User: How does this 75-residue minibinder sit on its target, a bacterial C_GCAxxG_C_C family protein?

Target: MGRRQEVCGAITGGILVIGARYGSGGDGNRTATETTYARTNTLMDRFAEQHGSVICRQLLQGCNLTIADGQRHFMENDYMNRICVPCVRSVATILDDLIRQG

Starting design: SMSFKEKVAKIIQEIMFEAYEKYSPEEVISIAARVLVILFINFGKVTKEDLKDFPDEVREVIIEIFKKYGVEVDD

In silico complex, binder last:
């Protein structure tokens, strides 16, 4: 799993939810650990199916948010509304479905 | 009535829209992710402690939007 501009921040948030809800706290309940990994993989797989990638740079059509030119390109193309909002909505939907499974 | 996932999605969208007026795209995404975590970890039962690390103006926007969608913030 990447950091900074490698994995979309919405997915990172979803992964943290899964870890907090299903994690064992380091003690290592094998079933809880396996469930956490399975739920994380499902989130990433479902997200990639819907959006084509889990990688921020690919989702943003090559836009690099760590530099001013990339931030300008992001705003000029309205990627917040065109890409980021749908991505966050997808994560919320996938999380809700996963949590309802137990 | 609006399901929890629909409620979360609309809350996040409105927060992102409001934050984008003053914050960079990376900051907006970070705010959205933190709110997402807060809502799902707490099952919609949010306290002021959960929101303490946001800048005051952002925290006030979050509380207003939470109230709009029926998420109360307890002391």
């Amino acid at each position: 799993m990447g950091r900074r501009q490698e994995v979309c921040g919405a997915i990172t948030g979803g992964i943290l939810v899964i870890g907090a809800r299903y994690g064992s706290g380091g003690d290592g309940n094998r079933t809880a650990t396996e469930t956490t990994y399975a739920r994380t993989n499902t989130l990433m797989d479902r997200f990639a199916e819907q959006h084509g990638s889990v990688i921020c740079r690919q989702l943003l059509q090559g836009c690099n948010l760590t530099i001013a030119d990339g931030q300008r390109h992001f705003m000029e193309n309205d990627y917040m509304n065109r890409i980021c909002v749908p991505c966050v909505r997808s994560v919320a939907t996938i999380l809700d479905d996963l949590i309802r499974q137990g | 009535s609006m399901s929890f996932k629909e409620k979360v999605a609309k809350i996040i969208q409105e927060i992102m829209f409001e934050a984008y007026e003053k914050y960079s795209p990376e900051e907006v995404i970070s705010i959205a992710a933190r709110v997402l975590v807060i809502l799902f970890i707490n099952f919609g039962k949010v306290t002021k402690e959960d929101l303490k690390d946001f800048p005051d103006e952002v925290r006030e926007v979050i509380i207003e939007i939470f109230k709009k969608y029926g998420v109360e913030v307890d002391d």

Model: It lays two helices against a largely hydrophobic surface. The first covers the target's Met80, Val85 and Val88, with binder Lys5 forming a salt bridge to target Asp97. The second runs from the target's Leu65 across Gly9 and Gly13, placing binder Phe40 among target Val17, Leu95 and Ile99. All structures and binding effects here are computed, and none is measured.

User: What if the binder changes isoleucine 12 to leucine, proline 25 to tryptophan and alanine 33 to threonine?

Model: Predicted binding is far weaker than for the start, which remains the running best. Ile12 lay against target Val88, Pro25 against Leu65 and Phe74, and Ala33 grazed the target's glycines. The mutant has no reliable pose, so crowding by the larger side chains is only a guess.

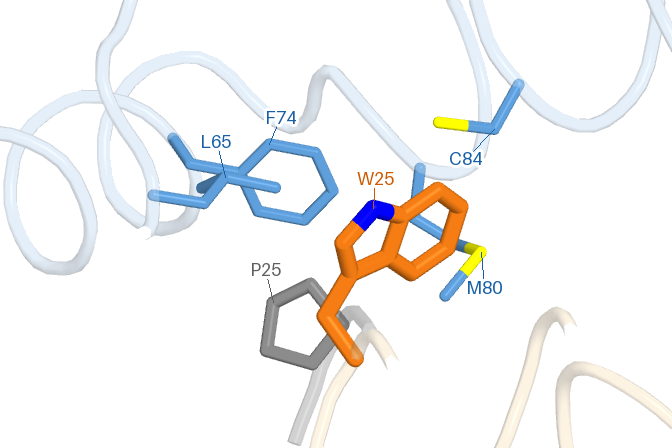
Proline 25 to tryptophan, with the old side chain gray, the new one orange, and target Leu65, Phe74, Met80 and Cys84 blue. Each close-up shows one of several predicted models, with close polar atoms joined by dashes; a bond that most other predictions lack is treated as absent in the text.

User: And glutamine 13 to histidine with phenylalanine 40 to tyrosine?

Model: These are expected to hurt greatly. Gln13 rested on target Val85, and Phe40 filled a mostly nonpolar patch. Tyrosine's hydroxyl may be costly to bury there, but the new contacts cannot be placed with confidence.

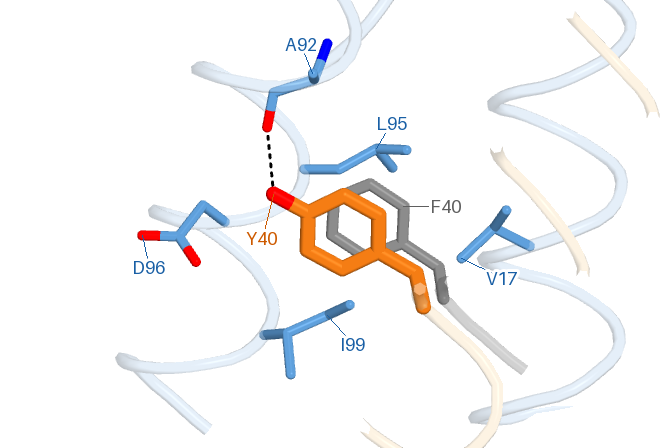
Phenylalanine 40 to tyrosine, near target Val17, Leu95 and Ile99.

User: What about phenylalanine 4 to tyrosine, glutamine 13 to lysine and isoleucine 29 to methionine?

Model: Predicted binding is stronger, making this the running best. Position 4 gives up a faint touch on target Asp96. Lys13 keeps target Val85, though near the like-charged Arg89, and Met29 keeps target Cys84 but leaves Gly9. Elsewhere, binder Phe17 gains target Met80 and Val85, and binder Leu36 gains Gly13. That added packing may explain more than the changed residues' own contacts do.

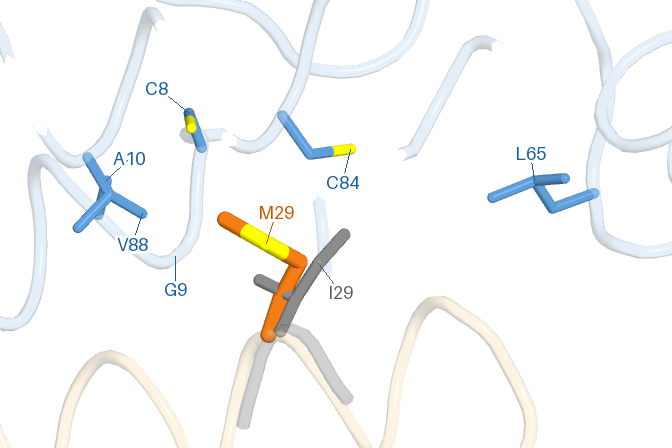
Isoleucine 29 to methionine, near target Gly9, Cys84 and Val88.

User: From there, how do lysine 13 to arginine and phenylalanine 17 to glycine fare?

Model: The mutant's predicted binding is much weaker. Arg13 still meets target Val85, but Gly17 has no side chain to cover Met80, Asn81 and Val85, and binder Leu36 leaves Gly13. Losing the ring plausibly matters, and glycine may also loosen the first helix.

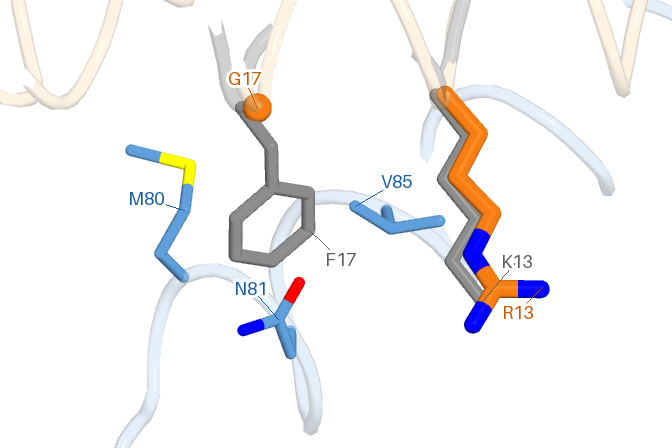
Lysine 13 to arginine and phenylalanine 17 to glycine, beside target Met80, Asn81 and Val85.

User: What happens with lysine 13 to methionine, alanine 33 to threonine and valine 37 to methionine?

Model: They are expected to hurt badly. Lys13 touched target Val85, while Ala33 and Val37 faced the target helix bearing Gly13. Glycine lets a partner helix come close, so space there may be tight, though no dependable pose emerges to show it.

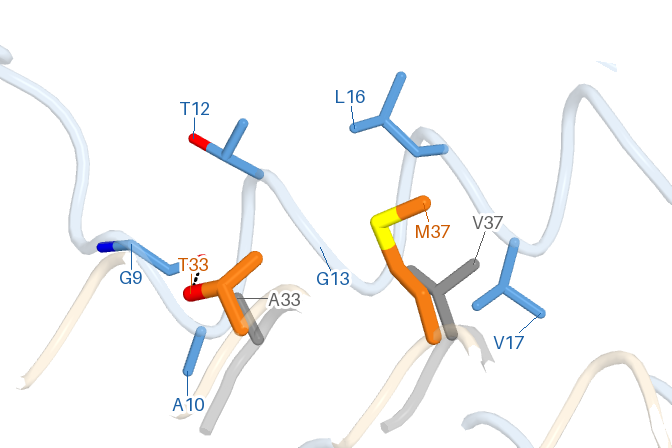
Valine 37 to methionine and alanine 33 to threonine, facing target Gly9, Gly13, Leu16 and Val17.

User: And valine 28 to isoleucine with valine 37 to isoleucine?

Model: Predicted binding is far weaker. In the second helix, Val28 sat on target Met80 and Val37 on Gly13, Leu16 and Val17. Each change adds just one carbon, yet the binder's placement becomes uncertain. Perhaps one site cannot fit a longer branched side chain.

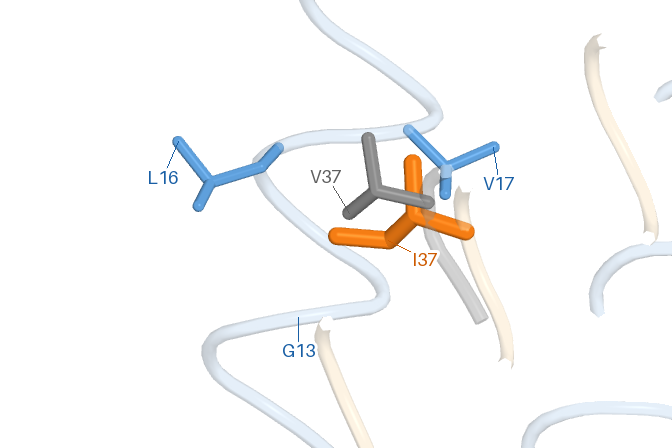
Valine 37 to isoleucine, beside target Gly13, Leu16 and Val17.

User: How about proline 25 to phenylalanine and methionine 29 to tyrosine?

Model: This pair is expected to hurt severely. Pro25 nestled against target Leu65 and Phe74, and Met29 against Cys84. The mutant finds no convincing pose. The rings may be too large, and proline may better suit the start of the second helix.

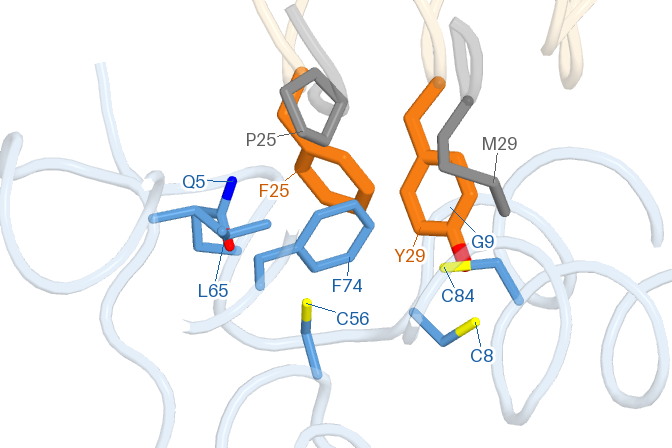
Proline 25 to phenylalanine and methionine 29 to tyrosine, near target Leu65, Phe74 and Cys84.

User: What do alanine 9 to isoleucine and glutamate 26 to glutamine do?

Model: They are expected to help, and both join the running best. Ile9 keeps target Arg89 and also reaches Ala92. Gln26 stays on target Leu65, adding a hydrogen bond to its backbone and contact with Met1; an amide can donate to a backbone carbonyl, which charged glutamate cannot. Binder Lys13 also clears Arg89, although binder Leu36 loses target Val91. Either change could supply the benefit.

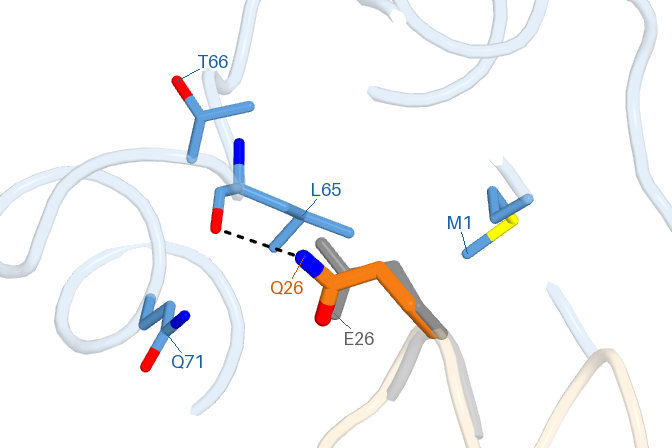
Glutamate 26 to glutamine, near target Met1, Leu65 and Thr66.

User: And glutamine 26 to phenylalanine with valine 37 to tryptophan?

Model: Predicted binding is weaker than for the running best. Phe26 lies against target Arg3, Leu65 and Thr66 but cannot keep the hydrogen bond. Trp37 makes one to the backbone of target Leu16 while leaving Gly13, and binder Phe40 loses Asp96. The gains, including new packing by binder Lys5 and Ile41, apparently fall short.

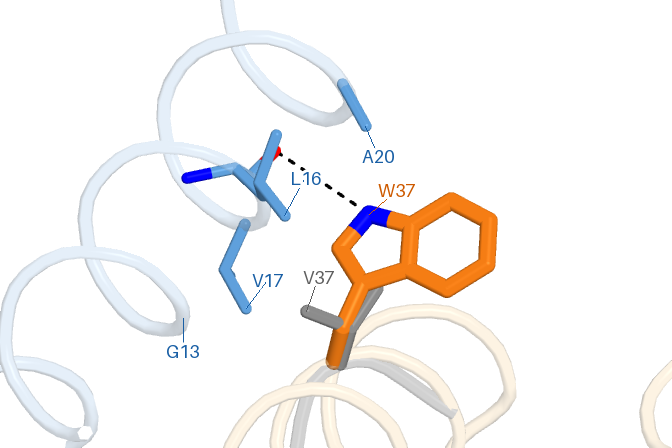
Valine 37 to tryptophan, beside target Gly13, Leu16, Val17 and Ala20.

User: What about phenylalanine 17 to glutamine, tyrosine 20 to isoleucine and valine 37 to alanine?

Model: Here predicted binding is much weaker. Gln17 only brushes target Asn81, Ile20 trades target Phe74 for Met75, and Ala37 holds only target Leu16. Binder Met16 and Phe40 also lose some contact. Stripping aromatic cover from the first helix is a likely cost.

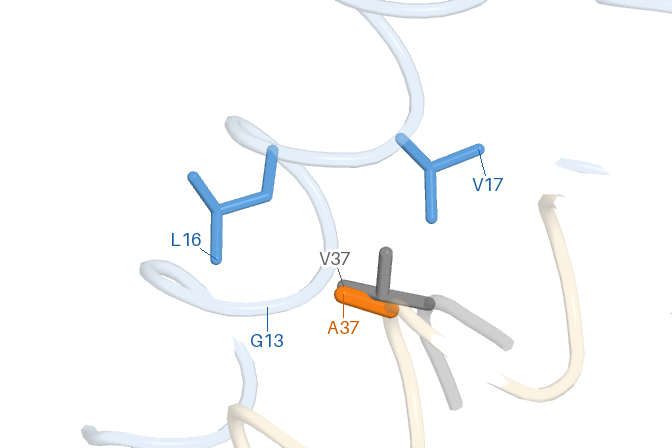
Valine 37 to alanine, beside target Gly13, Leu16 and Val17.

User: And phenylalanine 17 to threonine, tyrosine 20 to isoleucine and phenylalanine 40 to methionine?

Model: That set is expected to hurt greatly. Thr17 makes no lasting contact, Ile20 keeps only target Met80, and Met40 only target Leu95. The binder shifts, its Met16 leaves target Cys84 and Val88, and its Gln26 hydrogen bond breaks. The rings may together hold it in register.

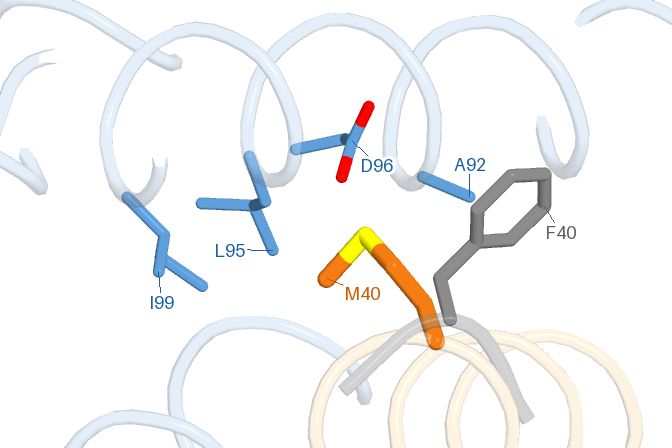
Phenylalanine 40 to methionine, with the old binder laid onto the new pose, near target Ala92, Leu95 and Ile99.

User: How do phenylalanine 17 to isoleucine, tyrosine 20 to leucine and phenylalanine 40 to asparagine compare?

Model: Predicted binding is again far weaker than for the running best. The same rings are gone, and no trustworthy pose remains. Small, polar asparagine seems ill suited to the target's Leu95 and Ile99, but its share cannot be separated.

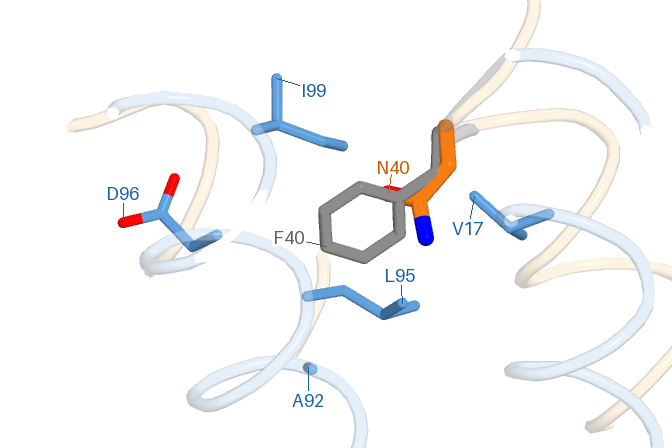
Phenylalanine 40 to asparagine, with the mutant laid onto the earlier pose, near target Val17, Leu95 and Ile99.

User: What of isoleucine 12 to valine, proline 25 to methionine and glutamine 26 to isoleucine?

Model: Together they are expected to hurt a great deal. Val12 keeps target Val88, and Met25 adds target Met80 to proline's contacts, but Ile26 disengages, hydrogen bond included. Binder Met16 gains Met80 as binder Val28 loses it, and the binder's Phe17 and Leu36 also shed contacts. The lost bond and disturbed packing may both contribute.

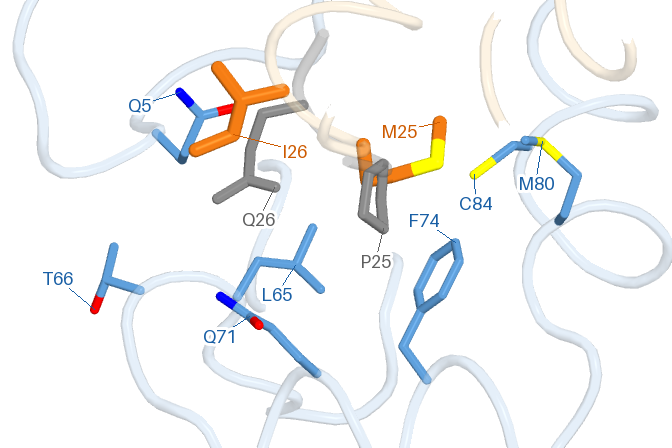
Proline 25 to methionine and glutamine 26 to isoleucine, near target Leu65, Phe74 and Met80.

User: And phenylalanine 17 to tyrosine, valine 37 to arginine and phenylalanine 40 to glycine?

Model: Predicted binding is weaker. Tyr17 hydrogen-bonds to target Asn81 but leaves Met80 and Val85, Arg37 retains only target Leu16, and Gly40 nearly vacates its patch. Binder Lys5 gains target Ala92, and binder Met29 gains Gly9 and Ala10, which may cushion the loss.

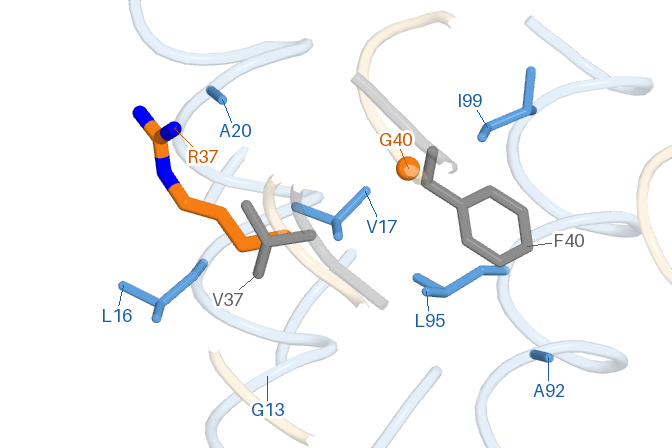
Phenylalanine 40 to glycine and valine 37 to arginine, near target Leu16, Val17, Leu95 and Ile99.

User: What about lysine 13 to phenylalanine, proline 25 to tryptophan and isoleucine 41 to tyrosine?

Model: These changes are expected to hurt badly. Lys13 met target Val85, Pro25 met Leu65 and Phe74, and Ile41 met target Ala20. Large rings might obstruct the fit, but the pose is too uncertain to show a cause.

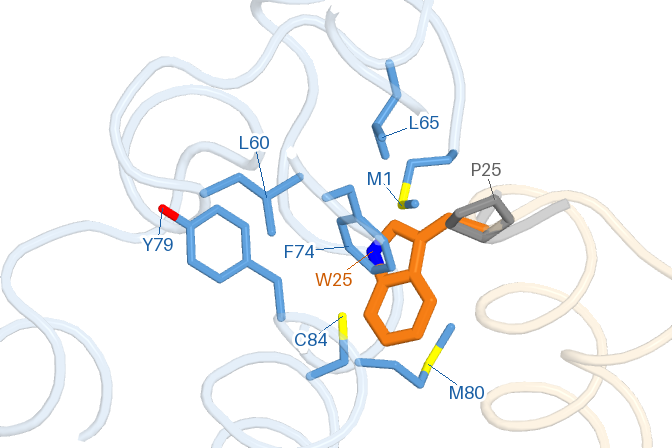
Proline 25 to tryptophan, with the mutant laid onto the earlier pose, near target Leu65, Phe74 and Met80.

User: And isoleucine 12 to leucine, alanine 33 to glycine and valine 37 to alanine?

Model: Predicted binding is stronger, so this mutant becomes the running best. Leu12 keeps target Val88, Gly33 skims target Gly9, Ala10 and Gly13, and Ala37 keeps Gly13 and Leu16 while binder Ile41 takes over Val17. Binder Met29 gains Val88, and binder Leu36 trades Gly13 and Leu95 for Val91. Smaller side chains may let the helix settle against the glycines. Leu12 and Ala37 each appeared in mutants that fared far worse, so their companions seem to matter.

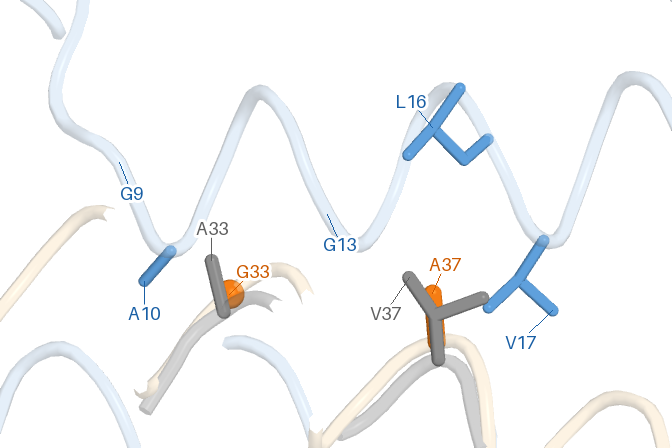
Valine 37 to alanine and alanine 33 to glycine, facing target Gly9, Ala10, Gly13 and Leu16.

User: Which design is best overall?

Model: That mutant, whose predicted binding is far stronger than the start's: SMSYKEKVIKILKEIMFEAYEKYSPQEVMSIAGRVLAILFINFGKVTKEDLKDFPDEVREVIIEIFKKYGVEVDD

Its interface is confidently modelled, and it carries forward Tyr4, Ile9, Leu12, Lys13, Gln26, Met29, Gly33 and Ala37.

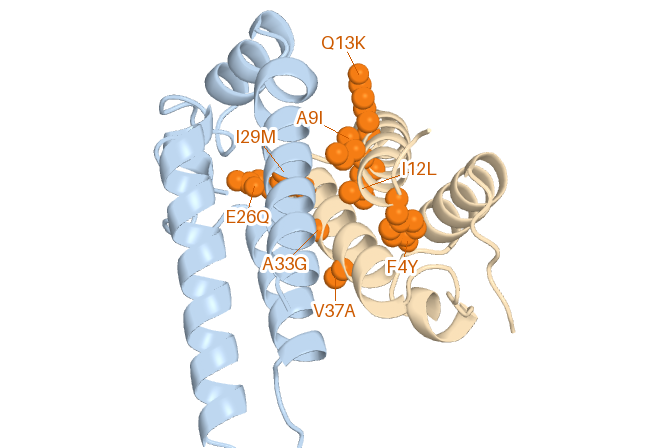
The final complex, with the target pale blue, the binder pale orange and side chains that differ from the start as orange spheres.

User: What does this target want from a binder?

Model: The predictions favor close hydrophobic packing with aromatic anchors. On the binder's first helix, Ile9, Leu12 and Met16 line the target helix around Val88, while Phe17 and Tyr20 cover the region around target Met80. On the second, Val28, Met29, Leu36 and Ile41 add nonpolar contact, and Phe40 sits among target Val17, Leu95 and Ile99. They also favor proline at binder position 25, glutamine at 26 beside target Leu65, and small residues at 33 and 37 opposite the target's glycines. Gln26's hydrogen bond is not evident in the final design, so it may be dispensable.

The predictions argue against replacing the binder's Phe17, Tyr20 or Phe40, and against adding bulk at 25, 33 or 37. Every mutant combined changes, so each of these preferences is an inference.